The starting design is an antibody Fv that sits against a largely helical patch of its target, an IrrE N-terminal-like domain-containing protein from Pseudomonadota. The structures and binding effects described here all come from computation, and none has been measured.

Target sequence: MTVKRIEMALHVQQLCAENGIMVTYQSLNDRVPRYYAQPASKLICIRPTKNTGYYVSALHELGHILGNRQSPTFSTLTRELHAWIWAKKNALVWTDTAERIMRSAMDSYGWQQRQKDIWERVTS

Starting design: VH: EVQLVESGGGLVQPGRSLKLSCLASGSTFGKYFMKWIRQAPGKGLEWVASIGYDESLTYYADTVKGRFTISRDNARNTLYLQMTSLRSEDTALYYCAAIKLVNFIPDGEFWGPGTVVTVSS VL: EIVLTQSPTTMAASPGEKVTLNCLASSSVNYITWYQQKSGASPKLWIYGTSNLFSGVPNRFSGSGSGTSYSLAISSMEAEDVATYYCLHSFLYLRLTFGAGTKLELK

A model of the two together, with the target as the first chain:
Amino acid sequence: MTVKRIEMALHVQQLCAENGIMVTYQSLNDRVPRYYAQPASKLICIRPTKNTGYYVSALHELGHILGNRQSPTFSTLTRELHAWIWAKKNALVWTDTAERIMRSAMDSYGWQQRQKDIWERVTS
Amino acid sequence: EVQLVESGGGLVQPGRSLKLSCLASGSTFGKYFMKWIRQAPGKGLEWVASIGYDESLTYYADTVKGRFTISRDNARNTLYLQMTSLRSEDTALYYCAAIKLVNFIPDGEFWGPGTVVTVSS
Amino acid sequence: EIVLTQSPTTMAASPGEKVTLNCLASSSVNYITWYQQKSGASPKLWIYGTSNLFSGVPNRFSGSGSGTSYSLAISSMEAEDVATYYCLHSFLYLRLTFGAGTKLELK
């Protein structure tokens, strides 16, 4: 199944609008991607949804707001895993590129076999 | 504001074809996502087909896929539904509906009064 | 595919009563839309984004919910609220799934 760029953009736009989430776009002068979410403010910072990578990264930030179950005891690793789980469950399509982006991000947070097992079990 | 008026409904035999039209007036047609929604007598609403700002995005309910074709002519402010291989279960009041989004928020949603399609031997 | 199950099928309420209409999704969704349809009339967008009242909708209406369970509430029933209420999920604003509707009547 082929998902068009316009469909990815509309999906992100609809999720934001329907949930009252404000969007800030990263400056075009920044060479390093700076994606973030502020759940209390219902705000995300993303890039325009021009390709699968930007789409999946936007969904991940939305996952911090729409999928994240806040707890004072949650580690950063746990919050990131939950946000990626939400992103996969809500993506129009989950490609090999999306999987690679997710795994690269989780590798950087030092995820271990128990988190990898959770991922496979919950998103299968 | 936009006003929508459907036409082209009627009584037809199973297996025949029918083309519905929806004429928009009062506002710029090209700024609306458009939909066909039907309602059988005494029944609920059923989505039939949708089209984006142009024909690059079209979607169909499984019950009509392969038989119905949605299209639009922005120059004539008209939405169409070409129906083929009609069945008795296609009998319904067919609504044309439009939604306008501003900053990704619903700004306006408009429906026509509908046109009746009756498929009967 | 998302299936929306509305309950009850029919509900009657006296003027002034609180009304709650339910919409259950077969899998988790992130928002629900509500439409109002009066007998003999075209449907009207009523609530979008789960809880946002569309223009012209009286403040006695509210929407709530998350995950699979959503509701429309009327804090104080009025005669003009007699209608059938449909929940729906809109994907990309272009793909729609309707519930079967709840008919709200005056007791």
């Amino acid at each position: 199944m082929t998902v068009k760029r316009i469909e990815m953009a509309l999906h992100v736009q609809q999720l934001c609008a329907e949930n009252g989430i404000m969007v800030t776009y990263q400056s075009l002068n920044d060479r390093v991607p700076r994606y973030y979410a502020q759940p209390a403010s219902k705000l995300i910072c993303i890039r325009p949804t021009k390709n699968t990578g930007y789409y999946v990264s936007a969904l991940h930030e939305l996952g911090h707001i729409l999928g994240n179950r806040q707890s004072p005891t949650f580690s950063t690793l746990t919050r990131e895993l939950h946000a990626w789980i939400w992103a996969k469950k809500n993506a129009l399509v989950w490609t090999d590129t999306a999987e690679r982006i997710m795994r690269s991000a989780m590798d950087s947070y030092g995820w271990q076999q128990r988190q990898k097992d959770i991922w496979e079990r919950v998103t299968s | 504001e936009v006003q929508l008026v459907e036409s082209g409904g009627g009584l037809v035999q199973p297996g025949r074809s029918l083309k519905l039209s929806c004429l928009a007036s009062g506002s710029t047609f090209g700024k609306y996502f458009m939909k066909w929604i039907r309602q059988a007598p005494g029944k609920g609403l059923e989505w039939v087909a949708s089209i984006g700002y142009d024909e690059s995005l079209t979607y169909y309910a499984d019950t009509v896929k392969g038989r119905f074709t949605i299209s639009r002519d922005n120059a004539r402010n008209t939405l169409y539904l070409q129906m083929t291989s009609l069945r008795s279960e296609d009998t319904a009041l067919y609504y044309c509906a439009a939604i306008k989004l501003v900053n990704f928020i619903p700004d306006g949603e408009f429906w026509g009064p509908g046109t009746v399609v009756t498929v009967s031997s | 595919e998302i299936v929306l199950t509305q309950s009850p099928t029919t509900m009657a309420a006296s003027p002034g009563e609180k009304v709650t209409l339910n919409c259950l999704a077969s899998s988790s969704v992130n928002y629900i839309t509500w439409y109002q349809q009066k007998s003999g009339a075209s449907p009207k967008l009523w609530i979008y984004g789960t809880s946002n009242l569309f223009s012209g909708v009286p403040n006695r209406f509210s929407g709530s919910g998350s995950g699979t369970s959503y509701s429309l509430a009327i804090s104080s029933m009025e005669a003009e609220d007699v209608a059938t209420y449909y929940c729906l999920h809109s994907f990309l604003y272009l793909r729609l799934t309707f519930g079967a509707g709840t008919k709200l009547e005056l007791k």

Residues are numbered sequentially along each chain, without an antibody numbering scheme. The heavy chain covers the target's N-terminal end. In CDR-H2, the backbone of heavy-chain S56 hydrogen-bonds to target K4, heavy-chain L57 rests on target I6 and E7, and heavy-chain Y59 hydrogen-bonds to target E7. Heavy-chain F104, in CDR-H3, lies against target Q13.

The light chain gathers around target Q14, which forms hydrogen bonds with the side chain of light-chain Y31 and the backbones of light-chain S90 and L92. Light-chain N30, G49 and F91 extend the interface toward target W86, E18 and H11, respectively. Each candidate is made from the best design so far, called the reference, and compared with it.

The first candidate changes F to N at light-chain position 91, in CDR-L3, where the phenyl ring lies against target H11 and L92. The mutation is predicted to leave the binder's hold on the target far looser than in the reference. No reliable binding pose emerges. A small polar amide is probably a poor substitute for a hydrophobic group beside a leucine and a histidine ring.

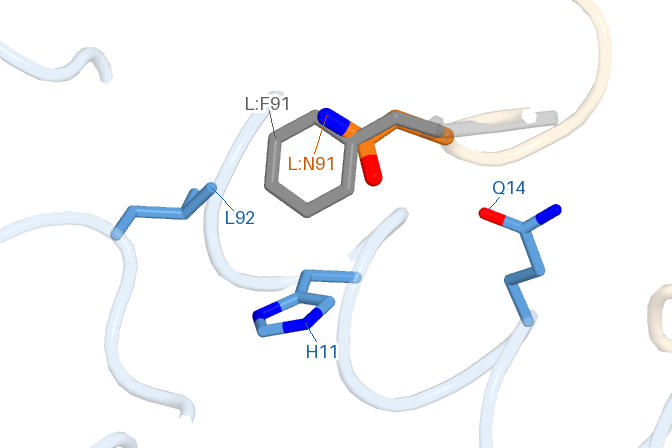
F to N at light-chain position 91, laid onto the earlier pose near target H11, Q14 and L92, with the old side chain gray, the new one orange and target residues blue. Only one of the repeated predictions is pictured each time, with dashes for its possible hydrogen bonds; some don't hold up in repeat predictions, and the text doesn't count them.

The next mutation is G to S at heavy-chain position 52, a CDR-H2 residue with no consistent contact with the target. Relative to the reference, it makes the predicted interaction stronger, and it is carried forward. The serine makes no lasting contact either, so the contacts do not explain the gain. Serine is less flexible than glycine and might steady the loop that presents heavy-chain S56, L57 and Y59.

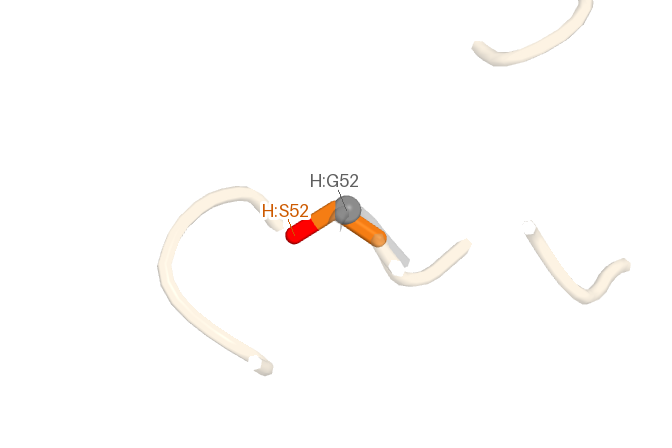
G to S at heavy-chain position 52, with no target residue close enough to be drawn.

In CDR-L1, Y becomes N at light-chain position 31. The tyrosine hydrogen-bonds to target Q14 and lies across both Q14 and E18, a helical turn apart. Predictions suggest that this renders the binder much less potent at binding than the reference. The model cannot place the candidate with confidence. Asparagine can form hydrogen bonds, but it likely lacks the reach and breadth to cover these two side chains.

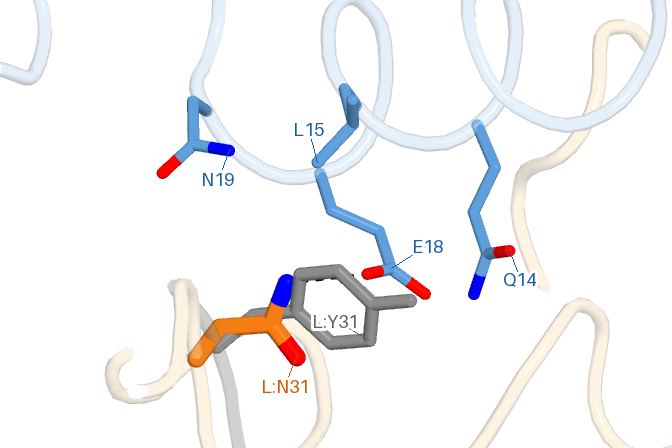
Y to N at light-chain position 31, beside target Q14, L15, E18 and N19.

Another candidate puts V in place of Y at light-chain position 31, exchanging the ring over target Q14 and E18 for a small branched group. The computed call is far worse than the reference. Again there is no dependable pose. Since a small polar residue and a small hydrophobic one fare alike, size or shape appears to count for more here than polarity.

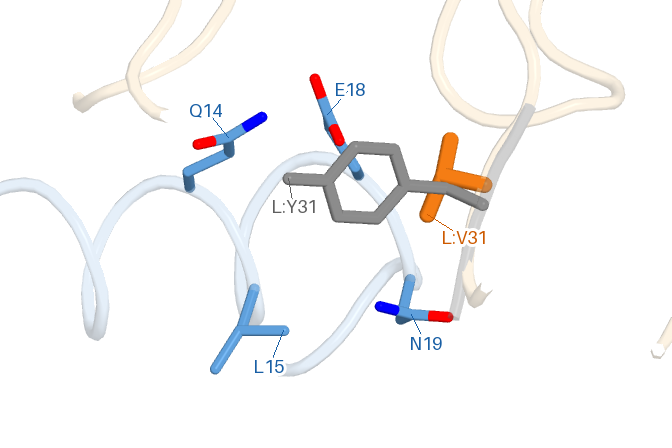
Y to V at light-chain position 31, beside target Q14, L15, E18 and N19.

The neighboring residue changes from N to Y at light-chain position 30. The asparagine nestles against target L15 and W86 and hydrogen-bonds to W86 and N90. The modelled hold on the target becomes much looser than that of the reference. No convincing complex forms. Tyrosine is probably too bulky for the site, and its hydroxyl cannot reproduce the bonding geometry of a short amide.

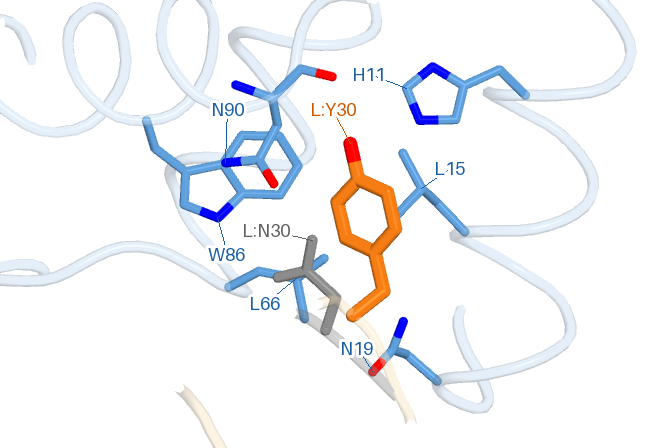
N to Y at light-chain position 30, laid onto the earlier pose among target H11, L15, N19, L66, W86 and N90.

Two mutations then arrive together: S to R at heavy-chain position 56 and I to M at light-chain position 32. The serine bonds to target K4 through its backbone, while the isoleucine has no regular target contact. The pair strengthens the predicted interaction relative to the reference, and both are kept. The arginine preserves the backbone bond and adds packing against target I6, plausibly through the aliphatic part of its long side chain. The methionine makes no persistent contact, but light-chain S90 gains a side-chain hydrogen bond to target Q14. Neither mutation is tested alone, so the credit cannot be divided.

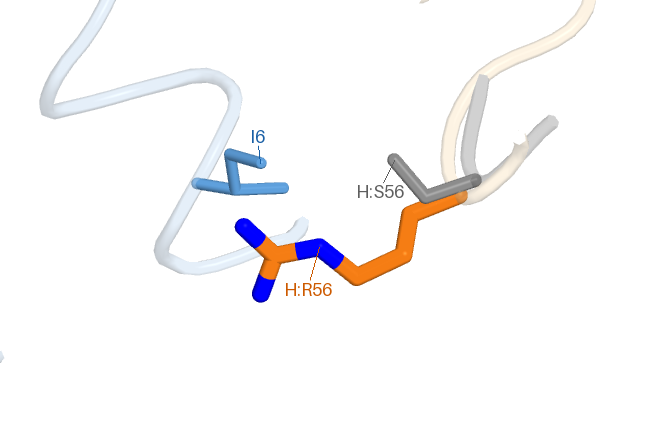
S to R at heavy-chain position 56, beside target I6.

Another pair combines Y to L at heavy-chain position 59 with Y to I at light-chain position 93, in CDR-L3. The former tyrosine hydrogen-bonds to target E7, and the latter rests on target Q14 in the current reference. This binder is expected to be far less potent at engaging the target than the reference. Its pose cannot be established. The aliphatic replacements remove a hydrogen-bond donor at one site and a broad ring at the other, and either loss could be responsible.

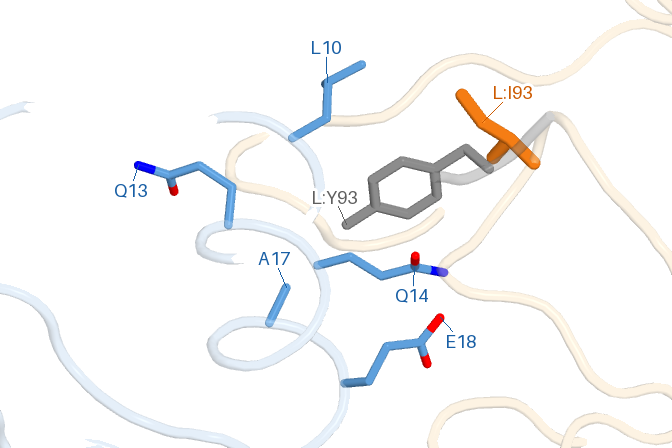
Y to I at light-chain position 93, laid onto the earlier pose near target L10, Q13, Q14, A17 and E18.

The next candidate changes Y to F at light-chain position 31, removing the hydroxyl that bonds to target Q14 from the ring that covers Q14 and E18. The predicted call is no real difference, and the reference stands. Phenylalanine loses the hydrogen bond but still covers both residues. Elsewhere, light-chain S90 loses its side-chain bond to target Q14, and some packing is traded around target I6, E7 and L10. Set beside the asparagine and valine results, this suggests that the aromatic ring does the work and the hydroxyl is dispensable.

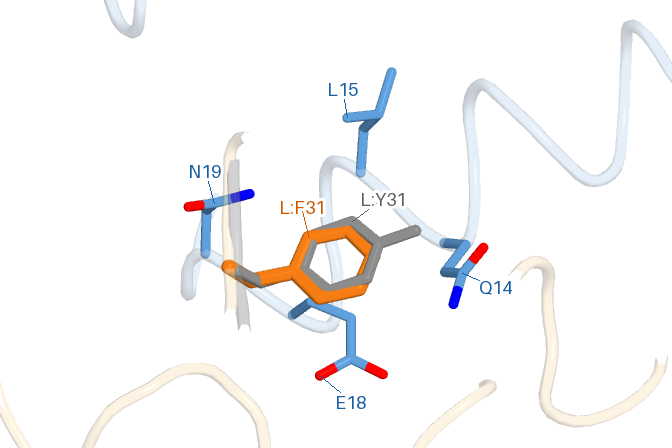
Y to F at light-chain position 31, beside target Q14, L15, E18 and N19.

In CDR-L2, G becomes T at light-chain position 49, where the glycine backbone hydrogen-bonds to target E18. Compared with the reference, the computed hold is far looser. The model settles on no trustworthy arrangement. A backbone bond requires a close approach, which a branched side chain may obstruct. Threonine may also disfavor a loop conformation that glycine adopts easily.

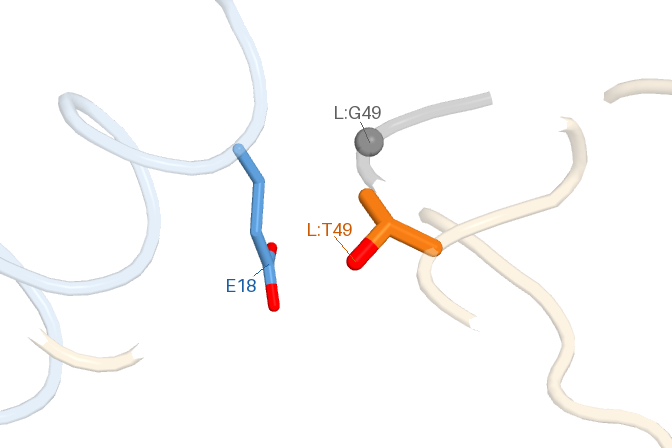
G to T at light-chain position 49, beside target E18.

The following mutation is Y to F at heavy-chain position 59, the residue that hydrogen-bonds to target E7. It makes the modelled interaction much weaker than in the reference. The ring touches E7 but can no longer bond to it. Light-chain N30 and F91 pick up some packing, while light-chain L92 loses contact with target E7 and H11, and light-chain S90 loses its side-chain bond to target Q14. The hydroxyl seems important here, probably because a charged carboxylate at an interface needs a donor. The same substitution can thus have very different costs at two hydrogen-bonded tyrosines.

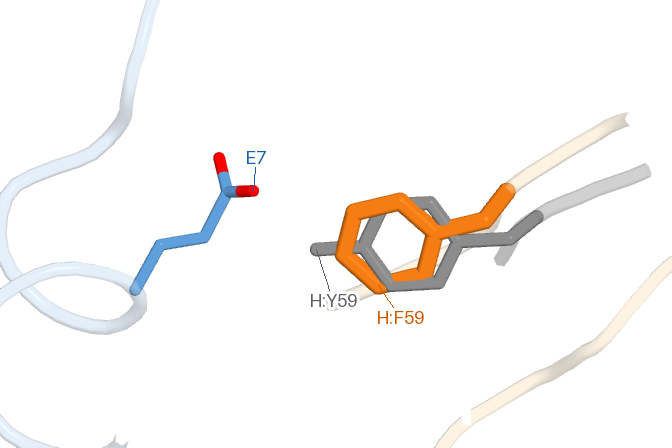
Y to F at heavy-chain position 59, beside target E7.

A further candidate changes Y to A at light-chain position 93, whose ring leans on target Q14. The binder is predicted to be much less potent at binding than the reference. No well-defined pose results. A methyl group presumably leaves empty the space that the ring fills against the helix, and this time no second mutation clouds the reading.

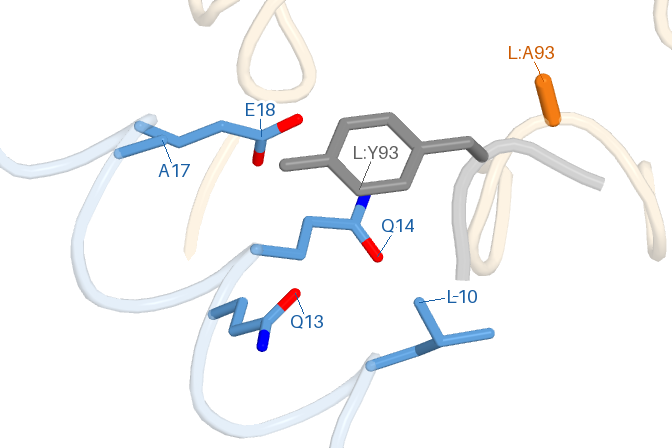
Y to A at light-chain position 93, near target L10, Q13, Q14, A17 and E18.

Next, N becomes D at light-chain position 30, putting a carboxylate in place of the amide that bonds to target W86 and N90 and touches L15. The computed call is far worse than the reference. The binder adopts a different pose, in which the aspartate contacts target Y25, P48 and T49 and hydrogen-bonds to Y25 and T49. Aspartate nearly matches asparagine in shape, but it is charged and lacks a side-chain donor. The original site therefore seems to require neutral amide chemistry as well as a compact residue.

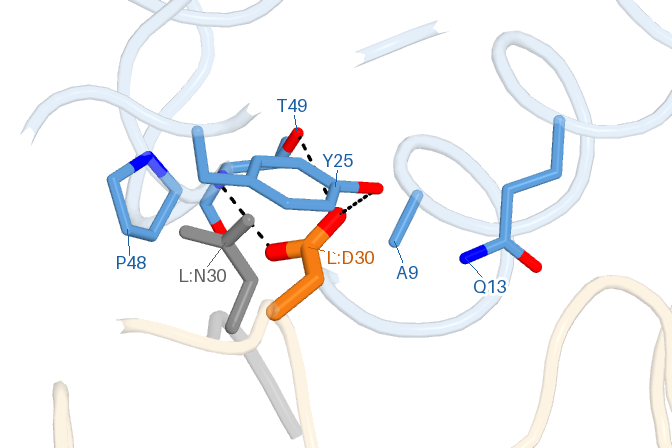
N to D at light-chain position 30, with the old binder laid onto the new pose near target A9, Q13, Y25, P48 and T49.

The next mutation is F to L at light-chain position 91. In the current reference, this phenylalanine only grazes target Q14. The change tightens the predicted hold, and this candidate becomes the reference. The leucine packs against target L92, a contact that the phenylalanine makes in the starting design but has since lost. Together with the asparagine result, this suggests that the site favors a hydrophobic side chain and that leucine fits it better than a flat ring.

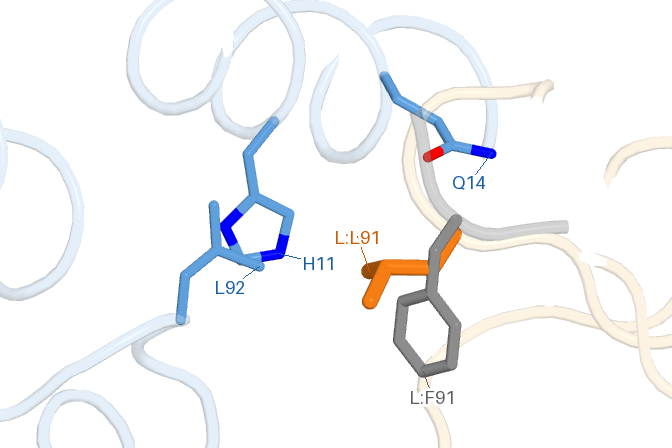
F to L at light-chain position 91, near target H11, Q14 and L92.

Another candidate changes G to H at light-chain position 49, the site of the backbone bond to target E18. Relative to the reference, the interaction is computed to be far weaker. No credible pose is found. Histidine could in principle bond to a glutamate, yet it fares as poorly as threonine, which points to a lack of room or a need for glycine's backbone freedom.

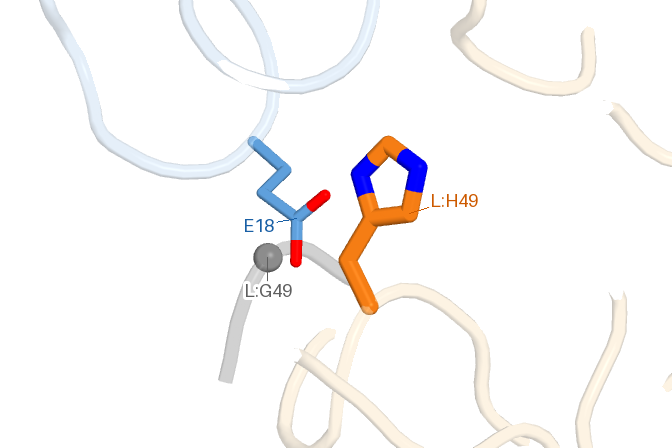
G to H at light-chain position 49, beside target E18.

Y to A at light-chain position 93 is also tried in the updated reference, where the tyrosine packs against both target L10 and Q14. The binder is expected to be far less potent at binding than that reference. A pose is obtained, but the alanine merely brushes target Q14, and light-chain S90 loses its side-chain bond to that residue. The ring probably both covers the helix and supports the neighboring CDR-L3 contacts.

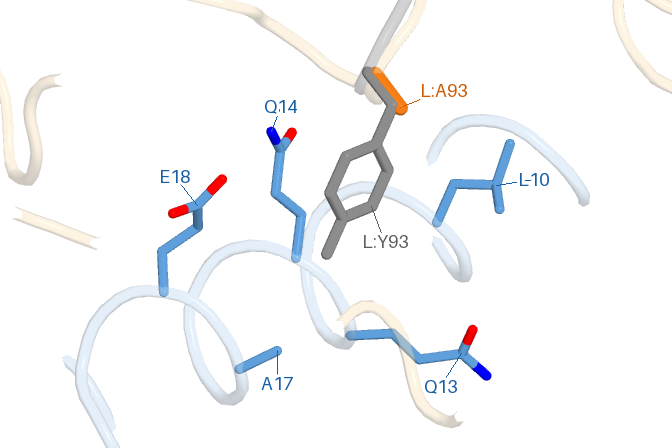
Y to A at light-chain position 93 in the updated reference, near target L10, Q13, Q14, A17 and E18.

The best design overall carries G to S at heavy-chain position 52, S to R at heavy-chain position 56, I to M at light-chain position 32 and F to L at light-chain position 91. It is predicted to bind far better than the starting design, and its interface is modelled with confidence.

Final design: VH: EVQLVESGGGLVQPGRSLKLSCLASGSTFGKYFMKWIRQAPGKGLEWVASISYDERLTYYADTVKGRFTISRDNARNTLYLQMTSLRSEDTALYYCAAIKLVNFIPDGEFWGPGTVVTVSS VL: EIVLTQSPTTMAASPGEKVTLNCLASSSVNYMTWYQQKSGASPKLWIYGTSNLFSGVPNRFSGSGSGTSYSLAISSMEAEDVATYYCLHSLLYLRLTFGAGTKLELK

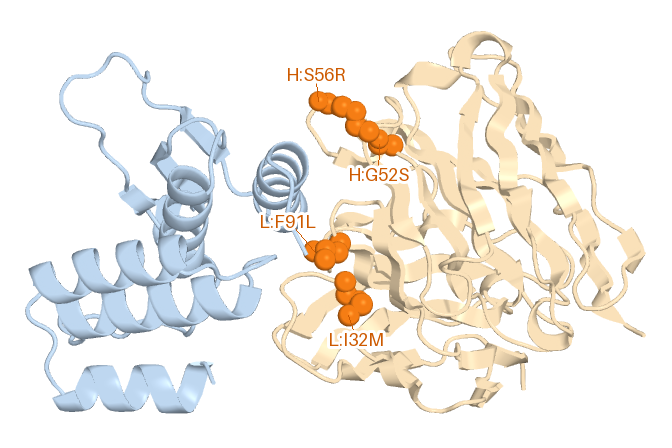
The whole final complex, with the target pale blue, the binder pale orange and the side chains that differ from the start as orange spheres.

For this target, the predictions favor a binder that follows the helix from I6 to E18 and surrounds Q14 with packing and hydrogen bonds. That calls for an aromatic ring, Y or F, at light-chain position 31 and tyrosine at light-chain position 93, alongside the bonds from light-chain S90 and L92. At the edges, they favor a neutral asparagine at light-chain position 30 for target W86 and N90, glycine at light-chain position 49 for target E18, leucine at light-chain position 91 for target L92, and the tyrosine hydroxyl at heavy-chain position 59 for target E7. Serine at heavy-chain position 52 appears to help indirectly, while arginine at heavy-chain position 56 and methionine at light-chain position 32 are supported only as a pair.

The predictions disfavor small side chains at light-chain positions 31 and 93, bulk or negative charge at light-chain position 30, added side chains at light-chain position 49, a small polar residue at light-chain position 91, and any loss of the hydroxyl that meets target E7.